# Side-chain changes in a minibinder against a cyclic nucleotide-binding domain-containing protein

The target is a cyclic nucleotide-binding domain-containing protein from Bacteroidota.

Target sequence: MSEKISPIINSVASISSKSMAKIQDLVQYINLEKGELLTEVGQRNNLEYFVIQGVCKSFLYNPEGDEVSLSFFMSNSIVSPYTTRIKDGKSILNIRSLTNVEVAAINAEKFEQLMIDDIEIRHFGNSALRNELMGKVQKEIGLASLLGKNRLQNLRTQYPNIENLIPHSDIASYLGMTTISLSRLRSQS

Starting binder sequence: SGEWIDKKFKNAEEVVEYLRDKGASAHPLPPVNINGKNLIIVILFTDKGLGYYVFDLDTGELLKVSLEDLFEDYKISPEELIELFDNS

The predicted pose of the binder on its target:
Amino acid sequence: MSEKISPIINSVASISSKSMAKIQDLVQYINLEKGELLTEVGQRNNLEYFVIQGVCKSFLYNPEGDEVSLSFFMSNSIVSPYTTRIKDGKSILNIRSLTNVEVAAINAEKFEQLMIDDIEIRHFGNSALRNELMGKVQKEIGLASLLGKNRLQNLRTQYPNIENLIPHSDIASYLGMTTISLSRLRSQS
Amino acid sequence: SGEWIDKKFKNAEEVVEYLRDKGASAHPLPPVNINGKNLIIVILFTDKGLGYYVFDLDTGELLKVSLEDLFEDYKISPEELIELFDNS
């Protein structure tokens, strides 16, 4: 009855209803209060996640102890496939809800077995990873070579309406700028 | 200015296998011709971030590079790099 992950998966790859049902059988739903951690650096993690509703971020701490935003995960998105368990089964990222959030969680080992056994699910898994890598490369390019106003425009394309959903301090951190600079750029559009 | 891998490779599949034996996910992009050289950029997903490699299809050589090297030494624009992803 609850097929909330179907549109998320089909946005990445077309898979049959039979293959979709195999993934659905693994799903459990979790609610997070605003500010809760989904995972943190060094935590063993055996789950992969979809954001059904709400917004999460991935982040690290800089030497001063400030949170540095790496990525956002809005409603109907996939949370950083594989990076939350890549280091000996442990996460290299912190992930926190920025709103109240509903996530769908699946066991990573069982999902990997589905990828081995089902070519459509394998295509989905590989496509999700490729999209994650592309997003990381695009951000790295933006920080290395683009003006702040262009980085803001790229954020608006990638994360529609996010400026109305989460604190601007998180957005400024993601864009590699101060909140004052972000406010200035936003007033110019 | 990259780090040379002291081995030659027949094709991108061998490069991917080699890099996966080093413990990370490797993602080759479609071939590109730069200054008359047939190259494949390979992106490596590691616990320390992204790694970049350039594989020369004609010589079989593999060079570990930075994103800055791709822009400055290989003259790949940010737009061209994104386009290669879109076609991968």

All structures are computed, and the effects on binding are predictions that no experiment has tested.

## The binder's third helix and first strand

Step 1, F71W/F85L, leaves predicted affinity about where it is. In the binder's second helix, Trp71 keeps the phenylalanine's contact with target Ile141 and adds Ala144. In its third helix, Leu85 meets target Leu133, Met134 and Val137, just as Phe85 does. Both changes preserve nonpolar packing, though their separate effects are unknown. The starting design remains the incumbent, the best design so far.

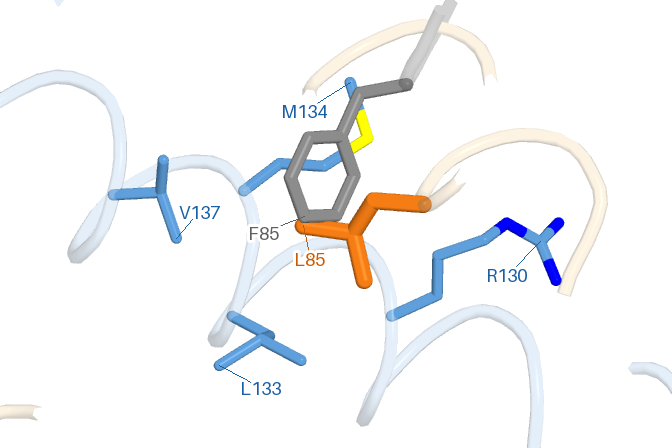
F85L beside target Leu133, Met134 and Val137, with the old side chain in gray, the new one in orange and target residues in blue. These views use one predicted model apiece and draw its polar contacts as dashes; the text goes by what most predictions agree on, which may be fewer bonds.

In step 2, S25M appears strongly favorable to predicted binding. Ser25, on the binder's first strand, only grazes target Leu129, whereas methionine rests against Thr83, Leu129 and Leu133. Binder Phe45 also trades target Leu133 for Ile92 and Leu93. The long, flexible, nonpolar side chain probably fills space between a target loop and helix that serine leaves open. S25M is carried forward.

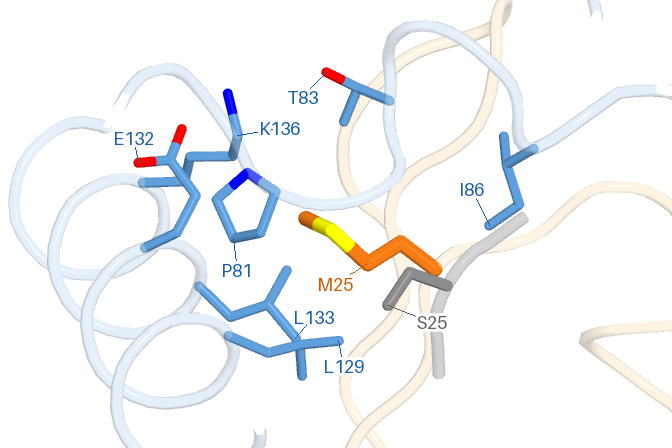
S25M near target Thr83, Leu129 and Leu133, with the old binder superimposed on the new pose.

As a result of F85E in step 3, much predicted affinity is lost. Glutamate retains target Met134 but gives up Leu133 and Val137. Binder Ile43 picks up contacts with this patch without making good the loss. The likely cost is a charge placed where an aromatic ring had covered a hydrophobic surface.

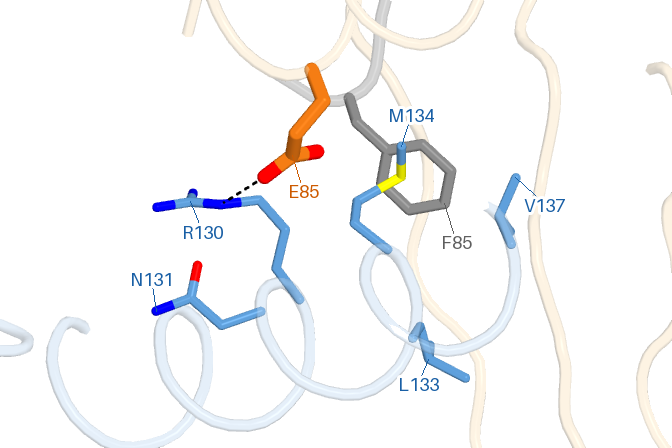
F85E beside target Leu133, Met134 and Val137.

## The binder's sheet and helices against the target's helical face

For step 4, I43M, the computed effect on binding is highly unfavorable. Ile43, on the binder's third strand, lies at the edge of contact with target Leu133 and Val137. Methionine packs directly against Val137, while binder Leu81 loses that residue and binder Ile82 loses target Gln138. The longer side chain may crowd its neighbors, and it lacks the β-branching that suits a strand.

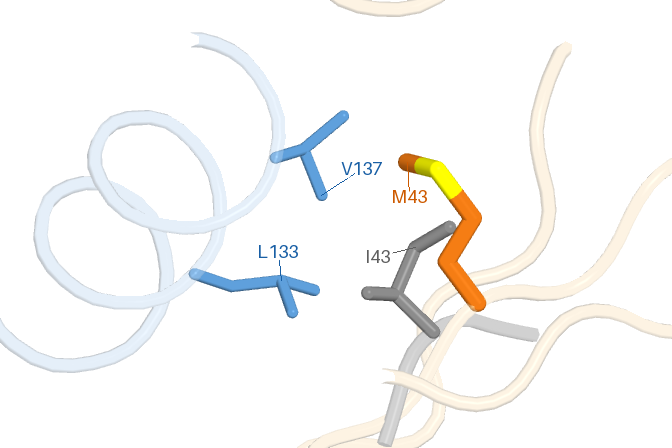
I43M facing target Leu133 and Val137.

Step 5, R20Q/M25Q, greatly weakens predicted binding. Position 20, in the binder's first helix, has no consistent target contact as either arginine or glutamine. Binder Gln25 keeps target Leu129 but loses Thr83 and Leu133. A polar amide is plausibly a poor substitute for methionine here, although the paired changes cannot be separated.

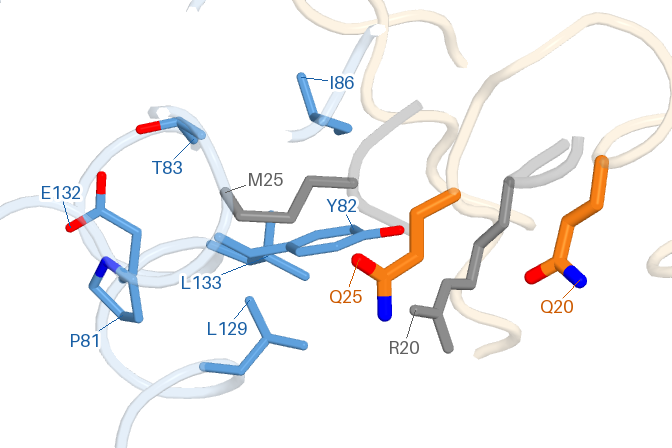
R20Q/M25Q with target Tyr82, Thr83, Leu129 and Leu133.

Step 6, F85R, sharply lowers predicted affinity. Arginine stays against target Met134 and hydrogen-bonds to Gln138, but leaves Leu133 and Val137 to binder Ile43. The new bond apparently cannot repay the lost ring packing, and neither sign of charge suits binder position 85.

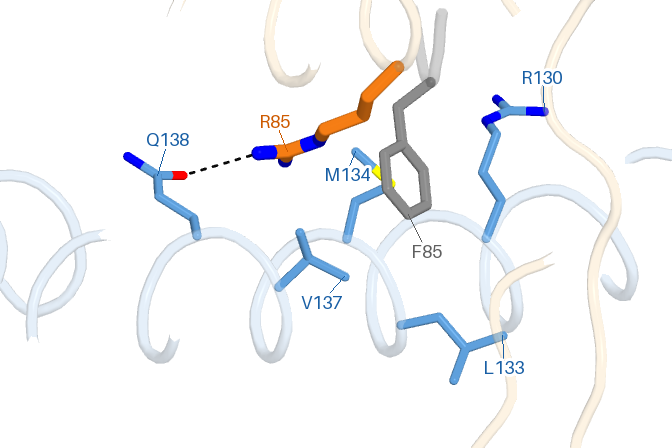
F85R among target Leu133, Met134, Val137 and Gln138.

Placed in the incumbent in step 7, L67H seems very unfavorable to modeled binding. Leu67, in the binder's second helix, lies against target Glu140 and Ile141, while histidine holds no stable contact. Binder Tyr52 also loses its packing against target Glu140, and binder Phae45 loses target Leu93. A flat, polar imidazole probably fits this site less well than an aliphatic side chain.

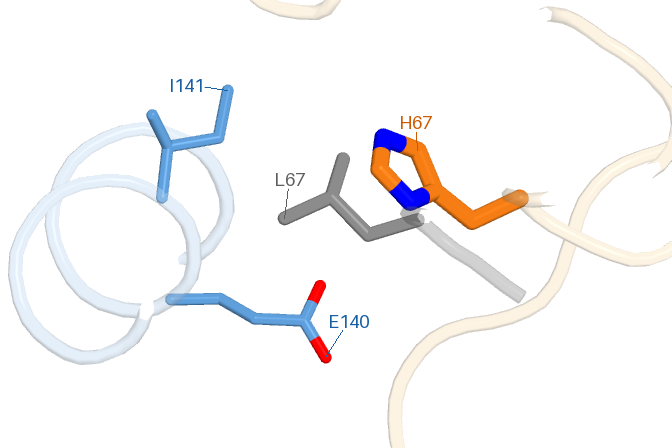
L67H near target Glu140 and Ile141.

With F85Y in step 8, predicted affinity falls steeply. The variant cannot be placed reliably on the target, so its contacts offer no explanation. Tyrosine adds only a hydroxyl, which might be hard to accommodate where binder Phe85 meets target Leu133, Met134 and Val137.

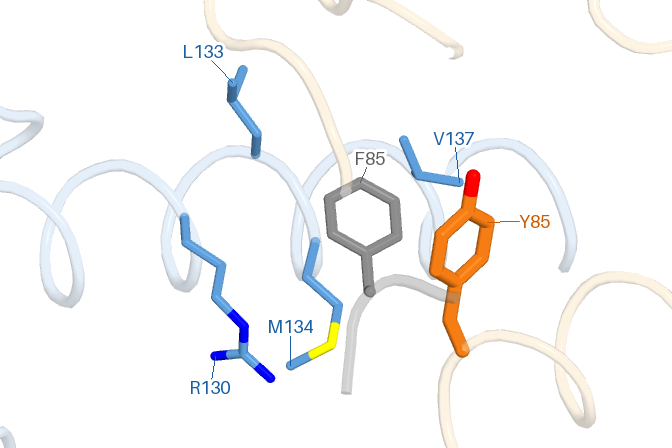
F85Y near target Leu133, Met134 and Val137, with the variant overlaid on the earlier design's pose.

## The binder's third strand and adjoining loop

For step 9, L44A, the predicted effect on binding is favorable. Leu44, on the binder's third strand, makes no persistent target contact, and alanine only brushes target Leu133. Its binder neighbor Ile43, however, now packs against Leu133. The benefit may be indirect, with the smaller side chain letting the strand settle against the target. L44A joins S25M in the incumbent.

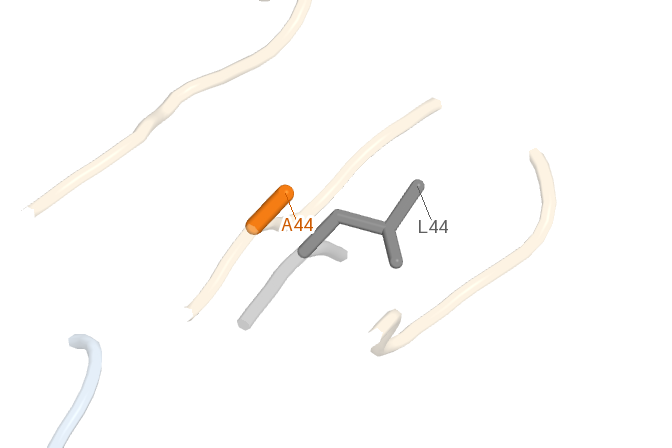
L44A, with no target residue near enough to be drawn.

Step 10, F45W/I82V, weakens predicted binding. On the binder's third strand, Trp45 keeps target Thr83, Ile92 and Lys136, adds Leu70 and Leu93, and loses Ile86. In the binder's third helix, the shorter Val82 retains target Gln138 but no longer reaches Met134. The bulkier ring, the reduced helix packing or both could be responsible.

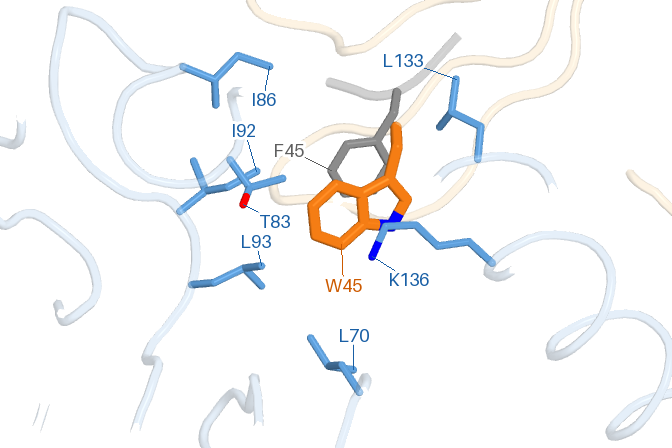
F45W among target Leu70, Thr83, Ile86, Ile92, Leu93 and Lys136.

Step 11, D47E, leaves expected affinity essentially as it is. Asp47, in a binder loop, rests against target Lys87. The longer glutamate forms a salt bridge with that lysine and touches target Ile92. Ion pairs often yield little net gain because both charges must give up water, which may apply here. The incumbent keeps Asp47.

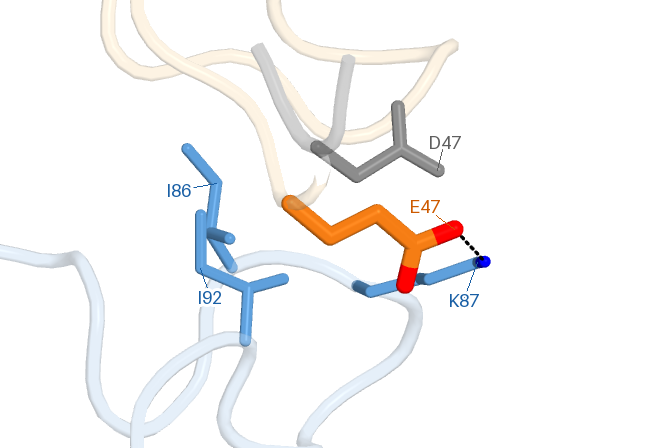
D47E beside target Ile86, Lys87 and Ile92.

In step 12, I43V/D47I seems inconsequential for predicted binding. Binder Val43 only skims target Leu133 and Val137, where isoleucine packs against Leu133. Binder Ile47 exchanges the contact with target Lys87 for one with Val41. This suggests that the loop's negative charge is dispensable, unless the changes offset each other. The incumbent is unchanged.

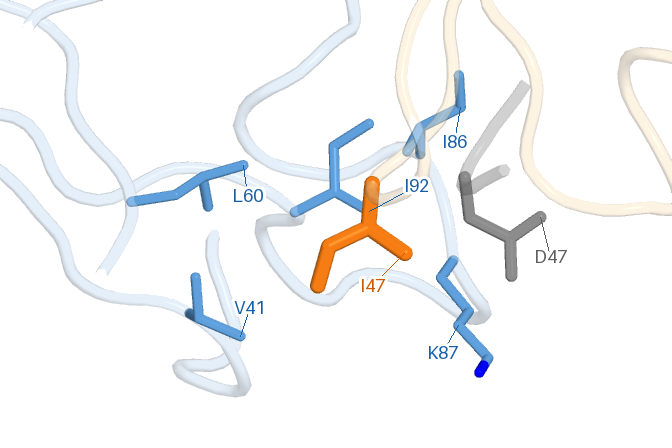
D47I near target Val41, Lys87 and Ile92.

## The hydrophobic patch and its margins

With D86K in step 13, predicted affinity is neither appreciably gained nor lost. At this position in the binder's third helix, both aspartate and lysine make only glancing contact with target Arg130 and Met134. The site is probably too peripheral for a charge reversal to matter, and the binder retains Asp86.

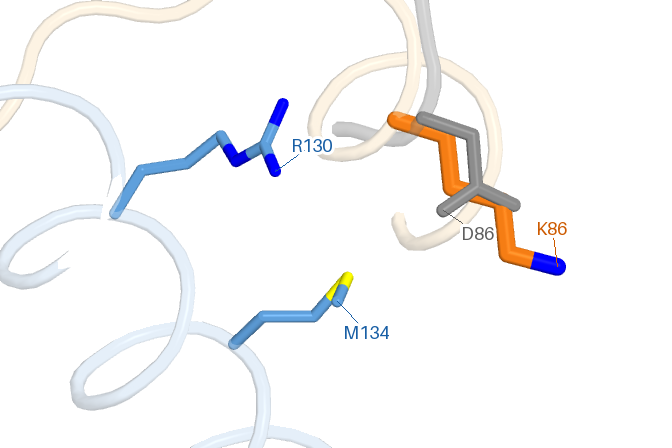
D86K near target Arg130 and Met134.

For step 14, A26L, the modeled effect on binding is unfavorable. Alanine and leucine at this position on the binder's first strand both scarcely reach target Leu133, so the contacts do not explain the result. The added bulk may disturb the binder's own packing.

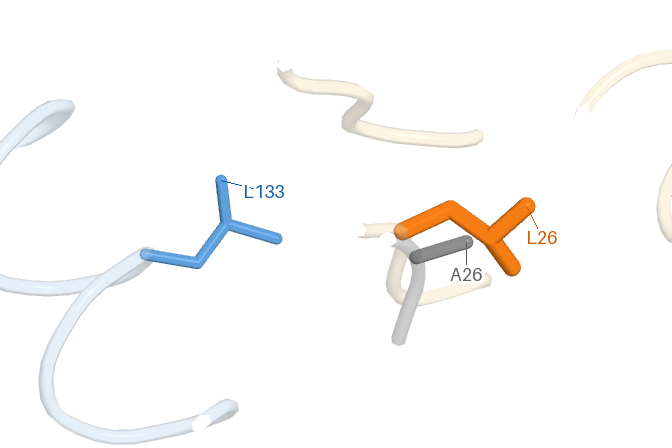
A26L near target Leu133.

Step 15, I43V/T46S, strengthens predicted binding. Binder Val43 eases away from target Leu133, touching it and Val137 only lightly. In the binder loop, Thr46 grazes target Ile86 and Ile92, and serine grazes only Ile92. Elsewhere, binder Arg20 gains contact with target Tyr82, so the smaller side chains may permit a slight repositioning. I43V has appeared only in pairs and T46S is not tested alone, so neither can take the credit. Both enter the incumbent.

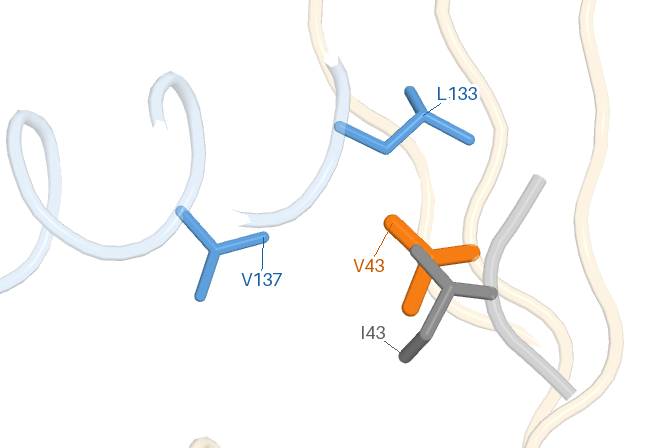
I43V facing target Leu133 and Val137.

Step 16, F85M, lowers predicted affinity. Methionine holds target Met134 and Val137 but loses Leu133. Binder Arg20, Phe71 and Ile82 also lose target Tyr82, Ile141 and Met134, respectively. Hydrophobicity alone thus seems insufficient at binder position 85. Covering the whole patch may matter, as phenylalanine does and as leucine does in step 1.

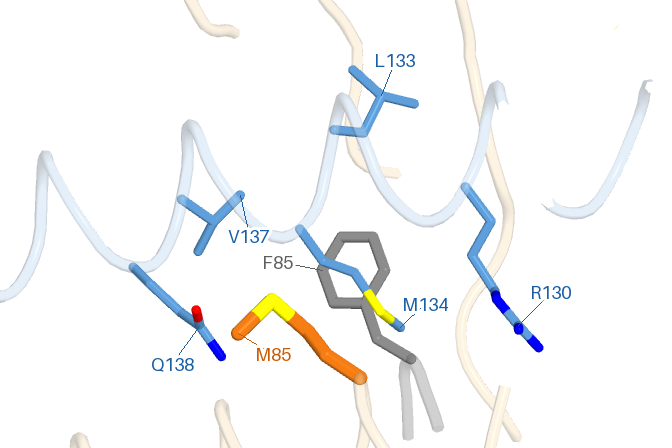
F85M beside target Leu133, Met134 and Val137.

In step 17, L81K appears strongly unfavorable to computed binding. Leu81, in the binder's third helix, sits against target Val137, whereas lysine finds no lasting contact. Binder Arg20, Phe45 and Pro78 lose target Tyr82, Leu93 and Ile141, respectively, while binder Leu29 and Val43 gain contacts around target Met134. A charge in this nonpolar cluster probably shifts how the binder sits.

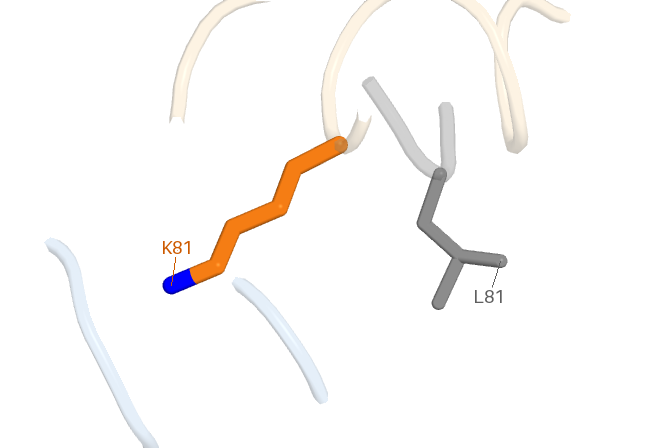
L81K, with the old binder superimposed on the new pose and no target residue near enough to be drawn.

## The complete interface

The best design overall carries S25M/I43V/L44A/T46S. It is predicted to bind far better than the start, and its interface is modeled with confidence.

Final binder sequence: SGEWIDKKFKNAEEVVEYLRDKGAMAHPLPPVNINGKNLIIVVAFSDKGLGYYVFDLDTGELLKVSLEDLFEDYKISPEELIELFDNS

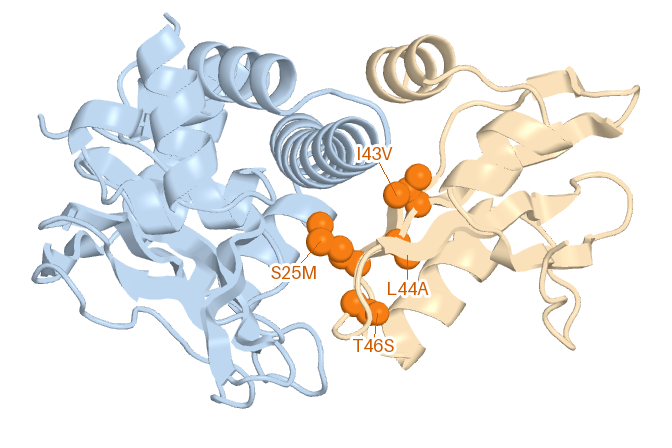
The final complex, with the target in pale blue, the binder in pale orange and the side chains that differ from the start as orange spheres.

The predictions favor a binder that covers the target's helical patch of Leu133, Met134, Val137 and Ile141 with well-fitted nonpolar side chains. Binder Phe85, Leu81 and Leu67 have the clearest support, and Leu50, Phe71, Pro78 and Ile82 complete that surface. Binder Met25 spans target Tyr82 and Thr83 on one side and Leu129, Glu132 and Leu133 on the other, a site that favors a long hydrophobic residue. Binder Phe45 sets an aromatic ring against target Thr83, Ile92, Leu93 and Lys136. Nearby, the models prefer compact binder residues: alanine at 26 and 44, and valine at 43 together with serine at 46.

Among polar contacts, binder Tyr52 hydrogen-bonds to target Glu140 and binder Asp47 forms a salt bridge with target Lys87, although the changes tried at binder positions 47 and 86 bring no predicted gain. On the binder, the predictions argue against charge at 81 or 85, tyrosine or methionine at 85, histidine at 67, polar residues at 25, and longer side chains at 26 or 43.